Student: The target is the divalent-cation tolerance protein CutA from Hyphomicrobium: MSTNDKPPSRDIEEEPATPAGDVVMIYATFPDRSAALALGRELVEQGLAGCINVLPAMTSIYVWKGETETAEEAVLIAKLSRQGADRAVAHIVANHPYETPAVLVVPVVGGSSDYLNWVVGGTRP

The starting nanobody, numbered sequentially rather than by an antibody scheme, is: QVQLQESGGGLVQAGGSLRLSCAVSGITFSELIMYWYRQAPGKQRELVAIIGTKGKTIYADSAKGRFTISRDNTKNTVYLQMDNLKPEDTAVYYCNAARRRRRYWGQGTQVTVSS

Structure prediction before any mutation:
């Protein structure tokens, strides 16, 4: 948002509103912040995501071979057009340091119109 | 005892090449995600490259096109081939291994690129 208080009275008529169903978030986990940032930067630079966020620390708890395990990880959130979702997932999986990474596509059911438009505009068709 | 031992650093002229090695013992190497980091005097440590358990690579922008990370699971060793070196590449280079909950660091090897 600009510091200017500009009402969006004409934006809807000049650009079609992006339906929320045209945007997805990708949730992906990584061994650390550095791995998440490196791959997240590629997604943006190659137009596979409109933007990314990295949550630098989280604790994972899961059962593996009958034992409860705890791991320190990072989270990549990518926001992109639904049309580009398969392409982005494929890129993340192919370039991920884990053999079987968690990569989930989460539908966006609502949001600010200007932001949704911006996300779609930043994602290659 | 897990040990990471870097080697291959040294003094090289700008435009030259070096190959860094990191030998790993005391842990199953094939399960490790391997990293190279570097730290120049007065700067924060920065990522250079990552190689996953199946050989997938990720590079920092400063390394793309000039540096190549590789691994040899039969020798329990990760490598960093560094070509077209520049004075800006002068740093201590650190090997790092990750296995789920644990990280292991080497002691570092100095790379100095003279102009």
């Amino acid at each position: 948002m600009s510091t200017n208080d500009k009402p969006p009275s004409r934006d809807i008529e000049e650009e079609p509103a992006t339906p929320a169903g045209d945007v997805v978030m990708i949730y992906a986990t990584f061994p650390d912040r550095s791995a998440a940032l490196a791959l997240g930067r590629e997604l943006v630079e190659q137009g596979l995501a409109g933007c990314i966020n990295v949550l630098p620390a989280m604790t994972s708890i899961y059962v593996w071979k009958g034992e409860t395990e705890t791991a320190e990880e990072a989270v990549l959130i990518a926001k992109l057009s639904r049309q580009g979702a398969d392409r982005a997932v494929a890129h993340i999986v192919a370039n991920h340091p884990y053999e079987t990474p968690a990569v989930l596509v989460v539908p966006v059911v609502g949001g600010s119109s200007d932001y949704l438009n911006w996300v779609v505009g930043g994602t290659r068709p | 005892q897990v040990q990471l031992q870097e080697s291959g650093g040294g003094l090289v002229q700008a435009g030259g090449s070096l190959r860094l090695s990191c030998a790993v013992s005391g842990i199953t190497f094939s399960e490790l995600i391997m990293y190279w980091y570097r730290q120049a005097p007065g700067k924060q440590r920065e990522l250079v490259a990552i190689i996953g358990t199946k050989g997938k690579t990720i590079y920092a922008d400063s390394a793309k096109g000039r540096f190549t990370i590789s691994r040899d699971n039969t020798k329990n060793t990760v490598y960093l081939q560094m070509d077209n070196l520049k004075p800006e590449d002068t740093a201590v280079y650190y090997c790092n291994a990750a296995r789920r909950r644990r990280r292991y660091w080497g002691q570092g090897t100095q790379v100095t690129v003279s102009s």

Where does it sit?

Tutor: The target's site spans helix residues from Ser34 to Glu45 and Val93 to Asn95, loop residues including Pro31, Asp32 and His96 to Glu99, and a strand around Glu69 to Glu72. All structures and binding changes here are a computer model's predictions, not observations.

Student: What does the nanobody mutant Ile33Asn/Ile50Thr/Thr53Tyr do?

Tutor: It scores below the starting design, our baseline. In the baseline, Ile33 in CDR1 rests against target Pro31, Pro97 and Tyr98, while in CDR2 Ile50 meets target Ala35 and Thr53 grazes target Pro97 and Glu99. The mutant cannot be placed reliably. Polar replacements may suit this nonpolar patch poorly, but the mutations are not separated.

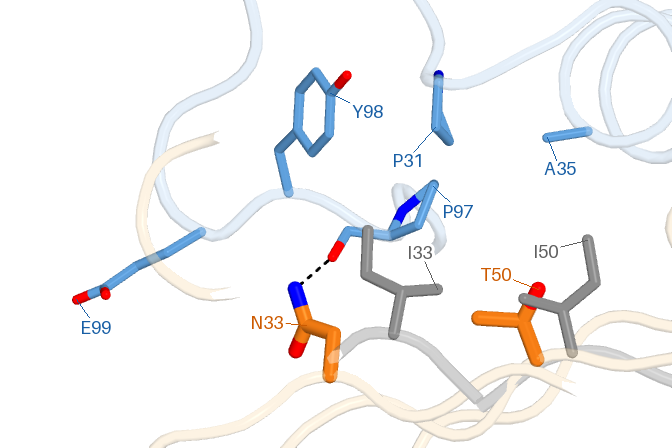
Ile33Asn and Ile50Thr near target Pro31, Ala35, Pro97, Tyr98 and Glu99, with old side chains gray, new ones orange and target residues blue. In every panel, a dashed line is a polar contact in that particular model; some don't hold up in repeat predictions, and the text doesn't count them.

Student: And Ile50Val/Lys56Tyr/Arg101His?

Tutor: This is predicted to be damaging. It alters Ile50 against target Ala35, CDR2's Lys56 against target Ala94, and CDR3's Arg101 against target Ala71. With no dependable pose, the cause stays open.

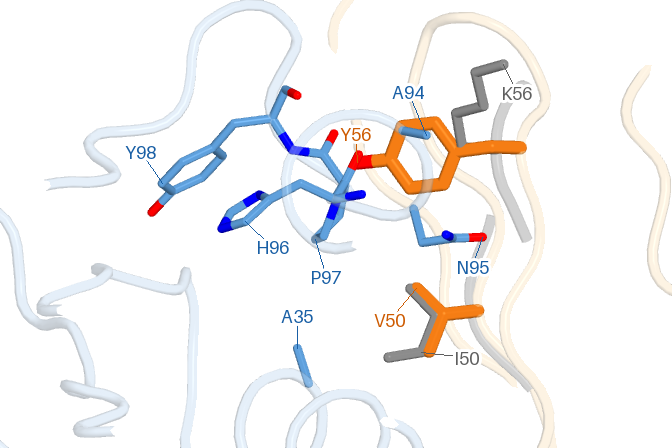
Lys56Tyr and Ile50Val, laid onto the baseline pose, near target Ala35 and Ala94 to Tyr98.

Student: What about Lys54Tyr in CDR2?

Tutor: It is predicted to be tolerated, scoring level with the baseline. Tyrosine keeps lysine's contact with target Glu99, trading the salt bridge for a hydrogen bond, and binder Tyr35 gains contact with target Pro31. Positive charge seems dispensable here, but the baseline keeps lysine.

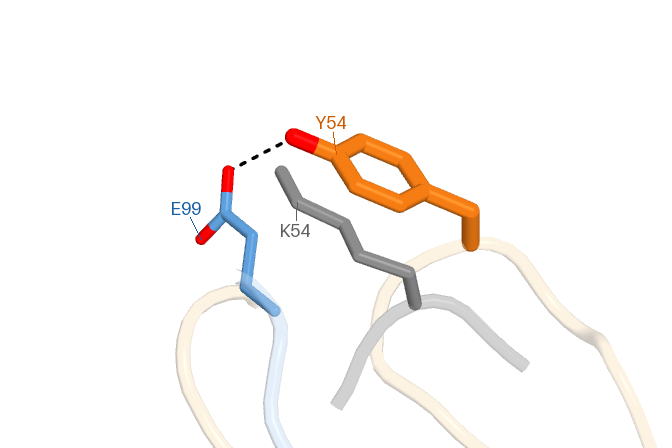
Lys54Tyr beside target Glu99.

Student: How does Ile50Gly fare?

Tutor: The mutant scores below the baseline. Glycine removes the side chain that meets target Ala35, and the pose becomes uncertain. Nonpolar bulk probably matters here, although glycine could also loosen the nanobody's backbone.

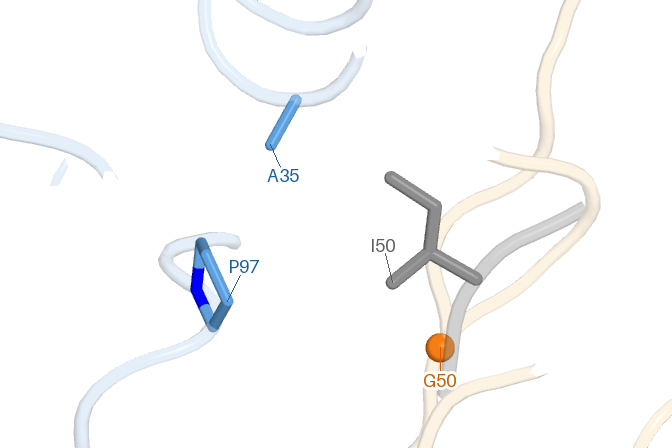
Ile50Gly near target Ala35 and Pro97.

Student: And Arg101Leu?

Tutor: The prediction is that it is damaging. Arginine lies against target Ala71, whereas the leucine mutant has no trustworthy pose. A long, positive side chain may suit this glutamate-rich strand, though no baseline salt bridge supports that reading.

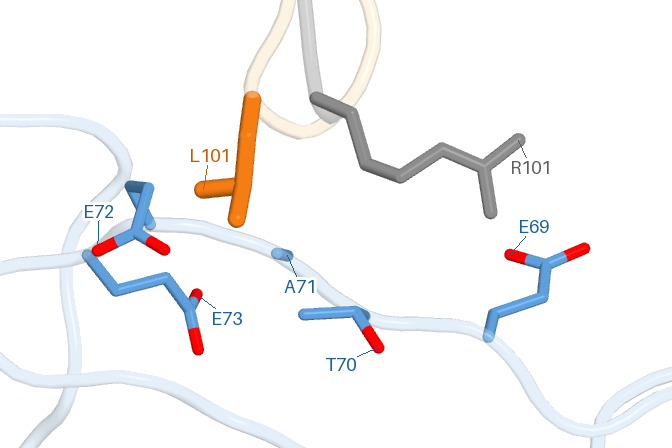
Arg101Leu, laid onto the baseline pose, beside target Glu69 to Glu73.

Student: What happens with Ile58Leu/Ala98Lys/Arg100Leu?

Tutor: It scores far above the baseline and replaces it, carrying all three mutations forward. In CDR2, Ile58 met target Ala38, while Leu58 nestles among target Ala35, Leu39 and Pro97. In CDR3, Ala98 had no lasting contact, but Lys98 lies against target Pro31 and hydrogen-bonds to the backbone of target Pro31 and Glu72. Arg100 only brushed target Tyr62 and Trp64, whereas Leu100 leans on target Glu69.

The pose also shifts: binder Lys56 reaches target His96, binder Arg101 reaches target Glu72, and binder Ile33 leaves target Pro97. Better nonpolar fit and new backbone bonds plausibly help, but no single mutation can take the credit.

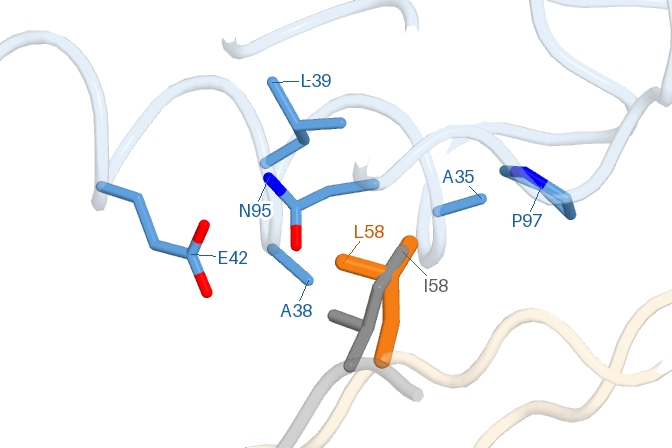
Ile58Leu among target Ala35, Ala38, Leu39, Glu42, Asn95 and Pro97.

Student: From there, what does Ile33Pro/Lys54Thr/Leu100Phe do?

Tutor: It is predicted to be severely damaging. The replaced residues met target Pro31 and Tyr98, Glu99, and Glu69, respectively, and no credible pose emerges. Proline might distort CDR1, or phenylalanine crowd the target's strand, but neither is isolated.

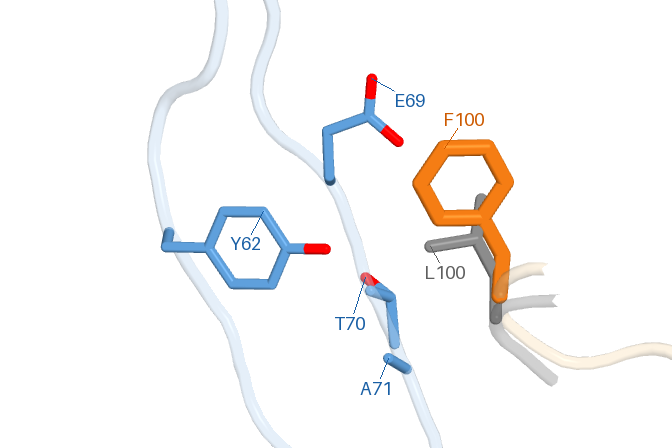
Leu100Phe near target Tyr62, Glu69, Thr70 and Ala71.

Student: What about Tyr35Lys in CDR1?

Tutor: That scores far below the baseline. Tyrosine both presses against target Asp32 and hydrogen-bonds to it. Lysine offers the opposite charge to aspartate, yet the mutant cannot be placed with confidence, suggesting that charge cannot replace the ring's shape and positioned donor.

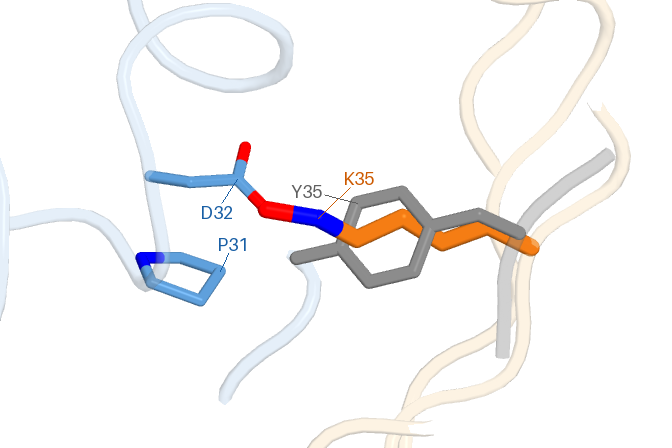
Tyr35Lys beside target Pro31 and Asp32.

Student: And Thr53Pro?

Tutor: It is predicted to be advantageous and joins the baseline. Like threonine, proline only skims target Pro97. The gains lie nearby: binder Ile50 now meets target Pro97, and binder Lys56 hydrogen-bonds to the backbone of target His96 and Tyr98. Proline may hold CDR2 in a shape that presents those neighbors well.

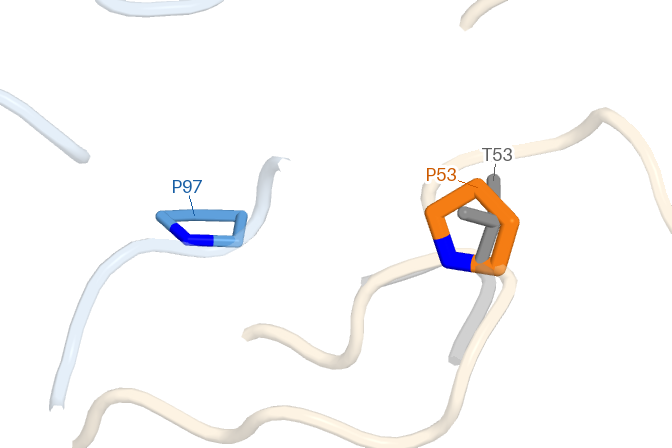
Thr53Pro near target Pro97.

Student: How does Ile33Leu compare?

Tutor: It scores above the baseline, so it too is kept. Both side chains lie against target Pro31 and Tyr98, and the only new neighbor pairing brings binder Asp61 near the like-charged target Glu42. The contacts do not explain the gain, though leucine's different branching may fit better.

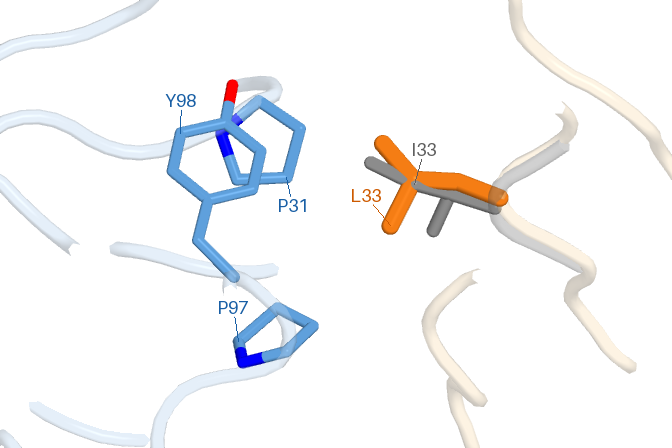
Ile33Leu near target Pro31, Pro97 and Tyr98.

Student: What of Tyr35Arg/Lys54Leu/Lys98Tyr?

Tutor: The prediction is heavily damaging. These mutations replace the partners of target Asp32, Glu99, and Pro31 and Glu72, leaving no reliable pose. Losing the ring at binder position 35 echoes Tyr35Lys, but the others may contribute.

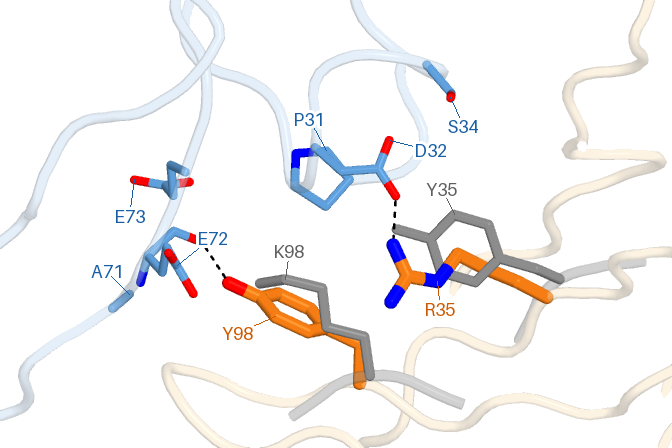
Lys98Tyr and Tyr35Arg near target Pro31, Asp32, Ser34 and Ala71 to Glu73.

Student: And Leu33Ala/Arg99Asp/Leu100Phe?

Tutor: This mutant scores far below the baseline. There, Leu33 covers target Pro31 and Tyr98, CDR3's Arg99 forms a salt bridge with target Glu69, and Leu100 lies along target Glu69 to Ala71. The mutant's placement is uncertain. Alanine offers less surface and aspartate could repel glutamate, but the blame cannot be divided.

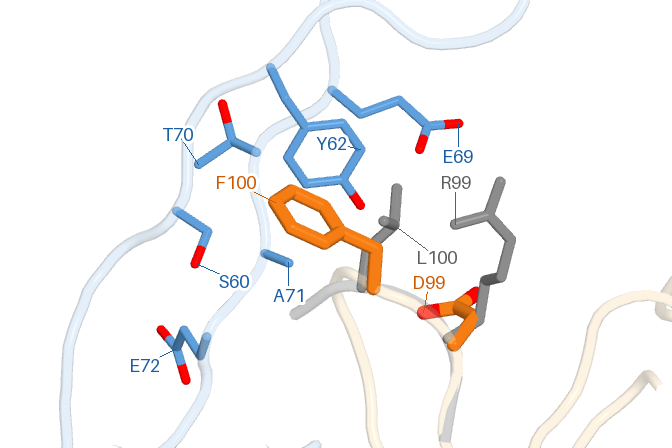
Leu100Phe and Arg99Asp, laid onto the baseline pose, near target Ser60, Tyr62 and Glu69 to Glu72.

Student: What does Tyr35Trp/Thr57Ser/Leu100Gly do?

Tutor: It is predicted to be damaging. Tryptophan keeps tyrosine's contact and hydrogen bond with target Asp32 and adds target Pro31. In CDR2, Ser57 grazes target Asn95 just as threonine did. Gly100, however, gives up leucine's close fit along the target's strand, while binder Arg99 loses its salt bridge and binder Lys98 its contact with target Pro31. Binder Glu31 gains a salt bridge to target Lys65, and binder Tyr37 a hydrogen bond to target Asp32, but a looser CDR3 may outweigh these.

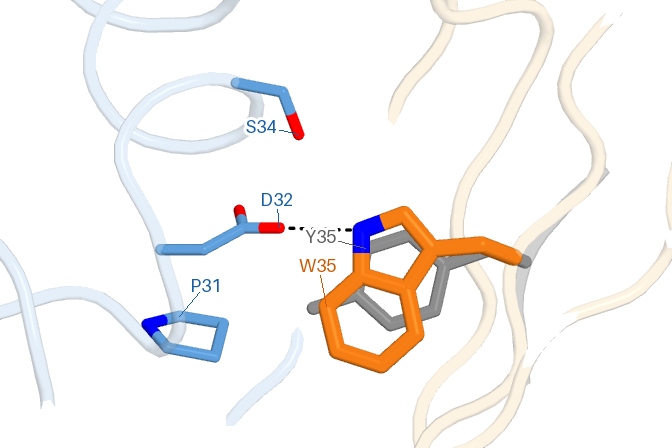
Tyr35Trp near target Pro31, Asp32 and Ser34.

Student: How about Gly52Ala/Leu58Val/Arg99Asp?

Tutor: It scores far below the baseline. Ala52 in CDR2 meets target Pro97, which glycine only skimmed, but Val58 keeps just Pro97, losing target Ala35, Ala38 and Leu39. Asp99 loses the bridge to target Glu69. Binder Ile50 and Lys56 also leave target Pro97, and binder Leu33 leaves target Tyr98, although binder Arg103 gains packing with target Asp32. Shorter reach, crowding and reversed charge could each contribute.

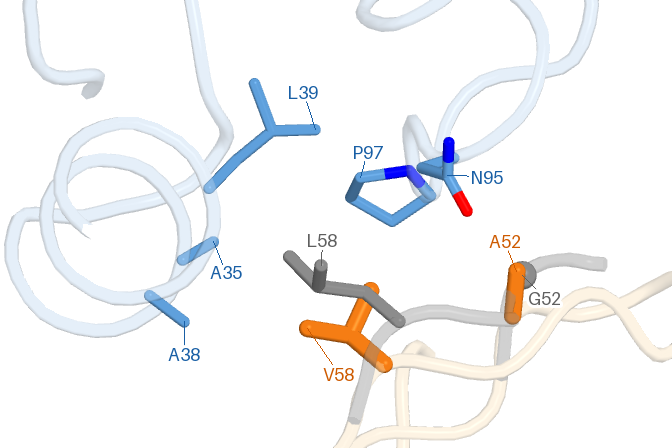
Leu58Val and Gly52Ala near target Ala35, Ala38, Leu39, Asn95 and Pro97.

Student: And Lys98Tyr alone?

Tutor: That is predicted to be strongly damaging. Tyrosine still touches target Pro31 but loses lysine's hydrogen bond to the backbone of target Glu72. Binder Lys56 and Leu58 slip off target Pro97, and a new salt bridge from binder Asp61 to target Arg41 does not compensate. Lysine's slim chain and terminal amine probably anchor the pose.

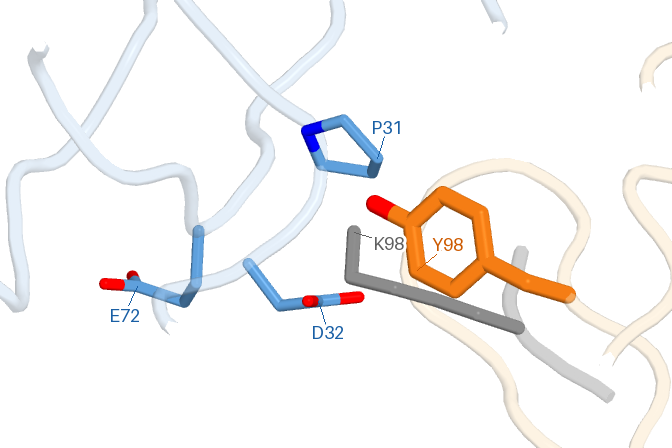
Lys98Tyr near target Pro31, Asp32 and Glu72.

Student: What about Tyr59Leu in CDR2?

Tutor: It is predicted to be tolerated, scoring about even with the baseline, which stays unchanged. Tyrosine only brushes target Glu42 and leucine makes no lasting contact, so the position seems peripheral.

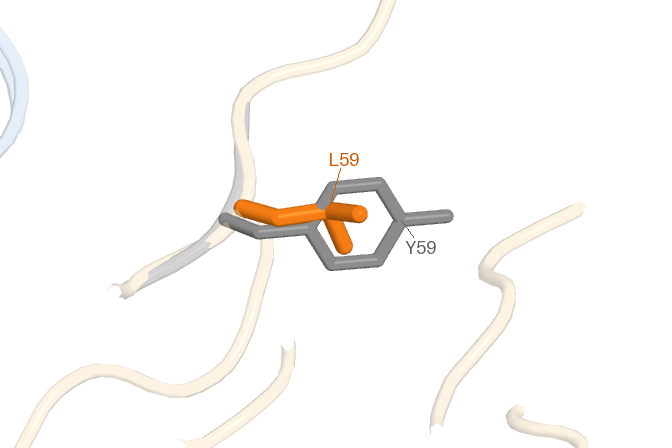
Tyr59Leu, with no target residue close enough to be drawn.

Student: Which design comes out best?

Tutor: Ile33Leu/Thr53Pro/Ile58Leu/Ala98Lys/Arg100Leu scores far above the start, with a confidently predicted interface. Its sequence is: QVQLQESGGGLVQAGGSLRLSCAVSGITFSELLMYWYRQAPGKQRELVAIIGPKGKTLYADSAKGRFTISRDNTKNTVYLQMDNLKPEDTAVYYCNAKRLRRRYWGQGTQVTVSS

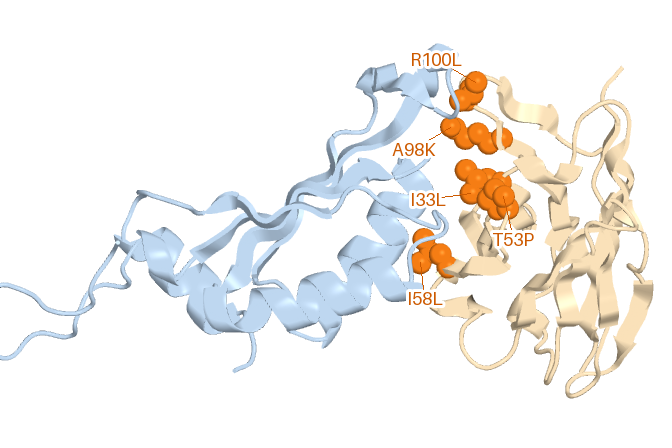
The whole final complex, with the target pale blue, the binder pale orange and side chains that differ from the start as orange spheres.

Student: So what does this target want from a binder?

Tutor: The predictions favor aliphatic side chains, binder Leu33, Ile50 and Leu58, over the patch formed by target Pro31, Ala35, Leu39, Pro97 and Tyr98. They favor an aromatic hydrogen-bond donor at binder position 35 facing target Asp32, and Pro53 with Lys56 reaching the backbone of the target's His96 loop. Along the target's acidic strand, they favor binder Lys98 bonded to the backbone, with Arg99 and Arg101 flanking Leu100. Binder positions 54 and 59 each accept the single substitution made there.

The clearest things to avoid in the binder are lysine at 35, glycine at 50, tyrosine at 98 and leucine at 101. Shrinking 33 or 58, aspartate at 99, and glycine or phenylalanine at 100 also look unfavorable, though those predictions come only from combined mutations.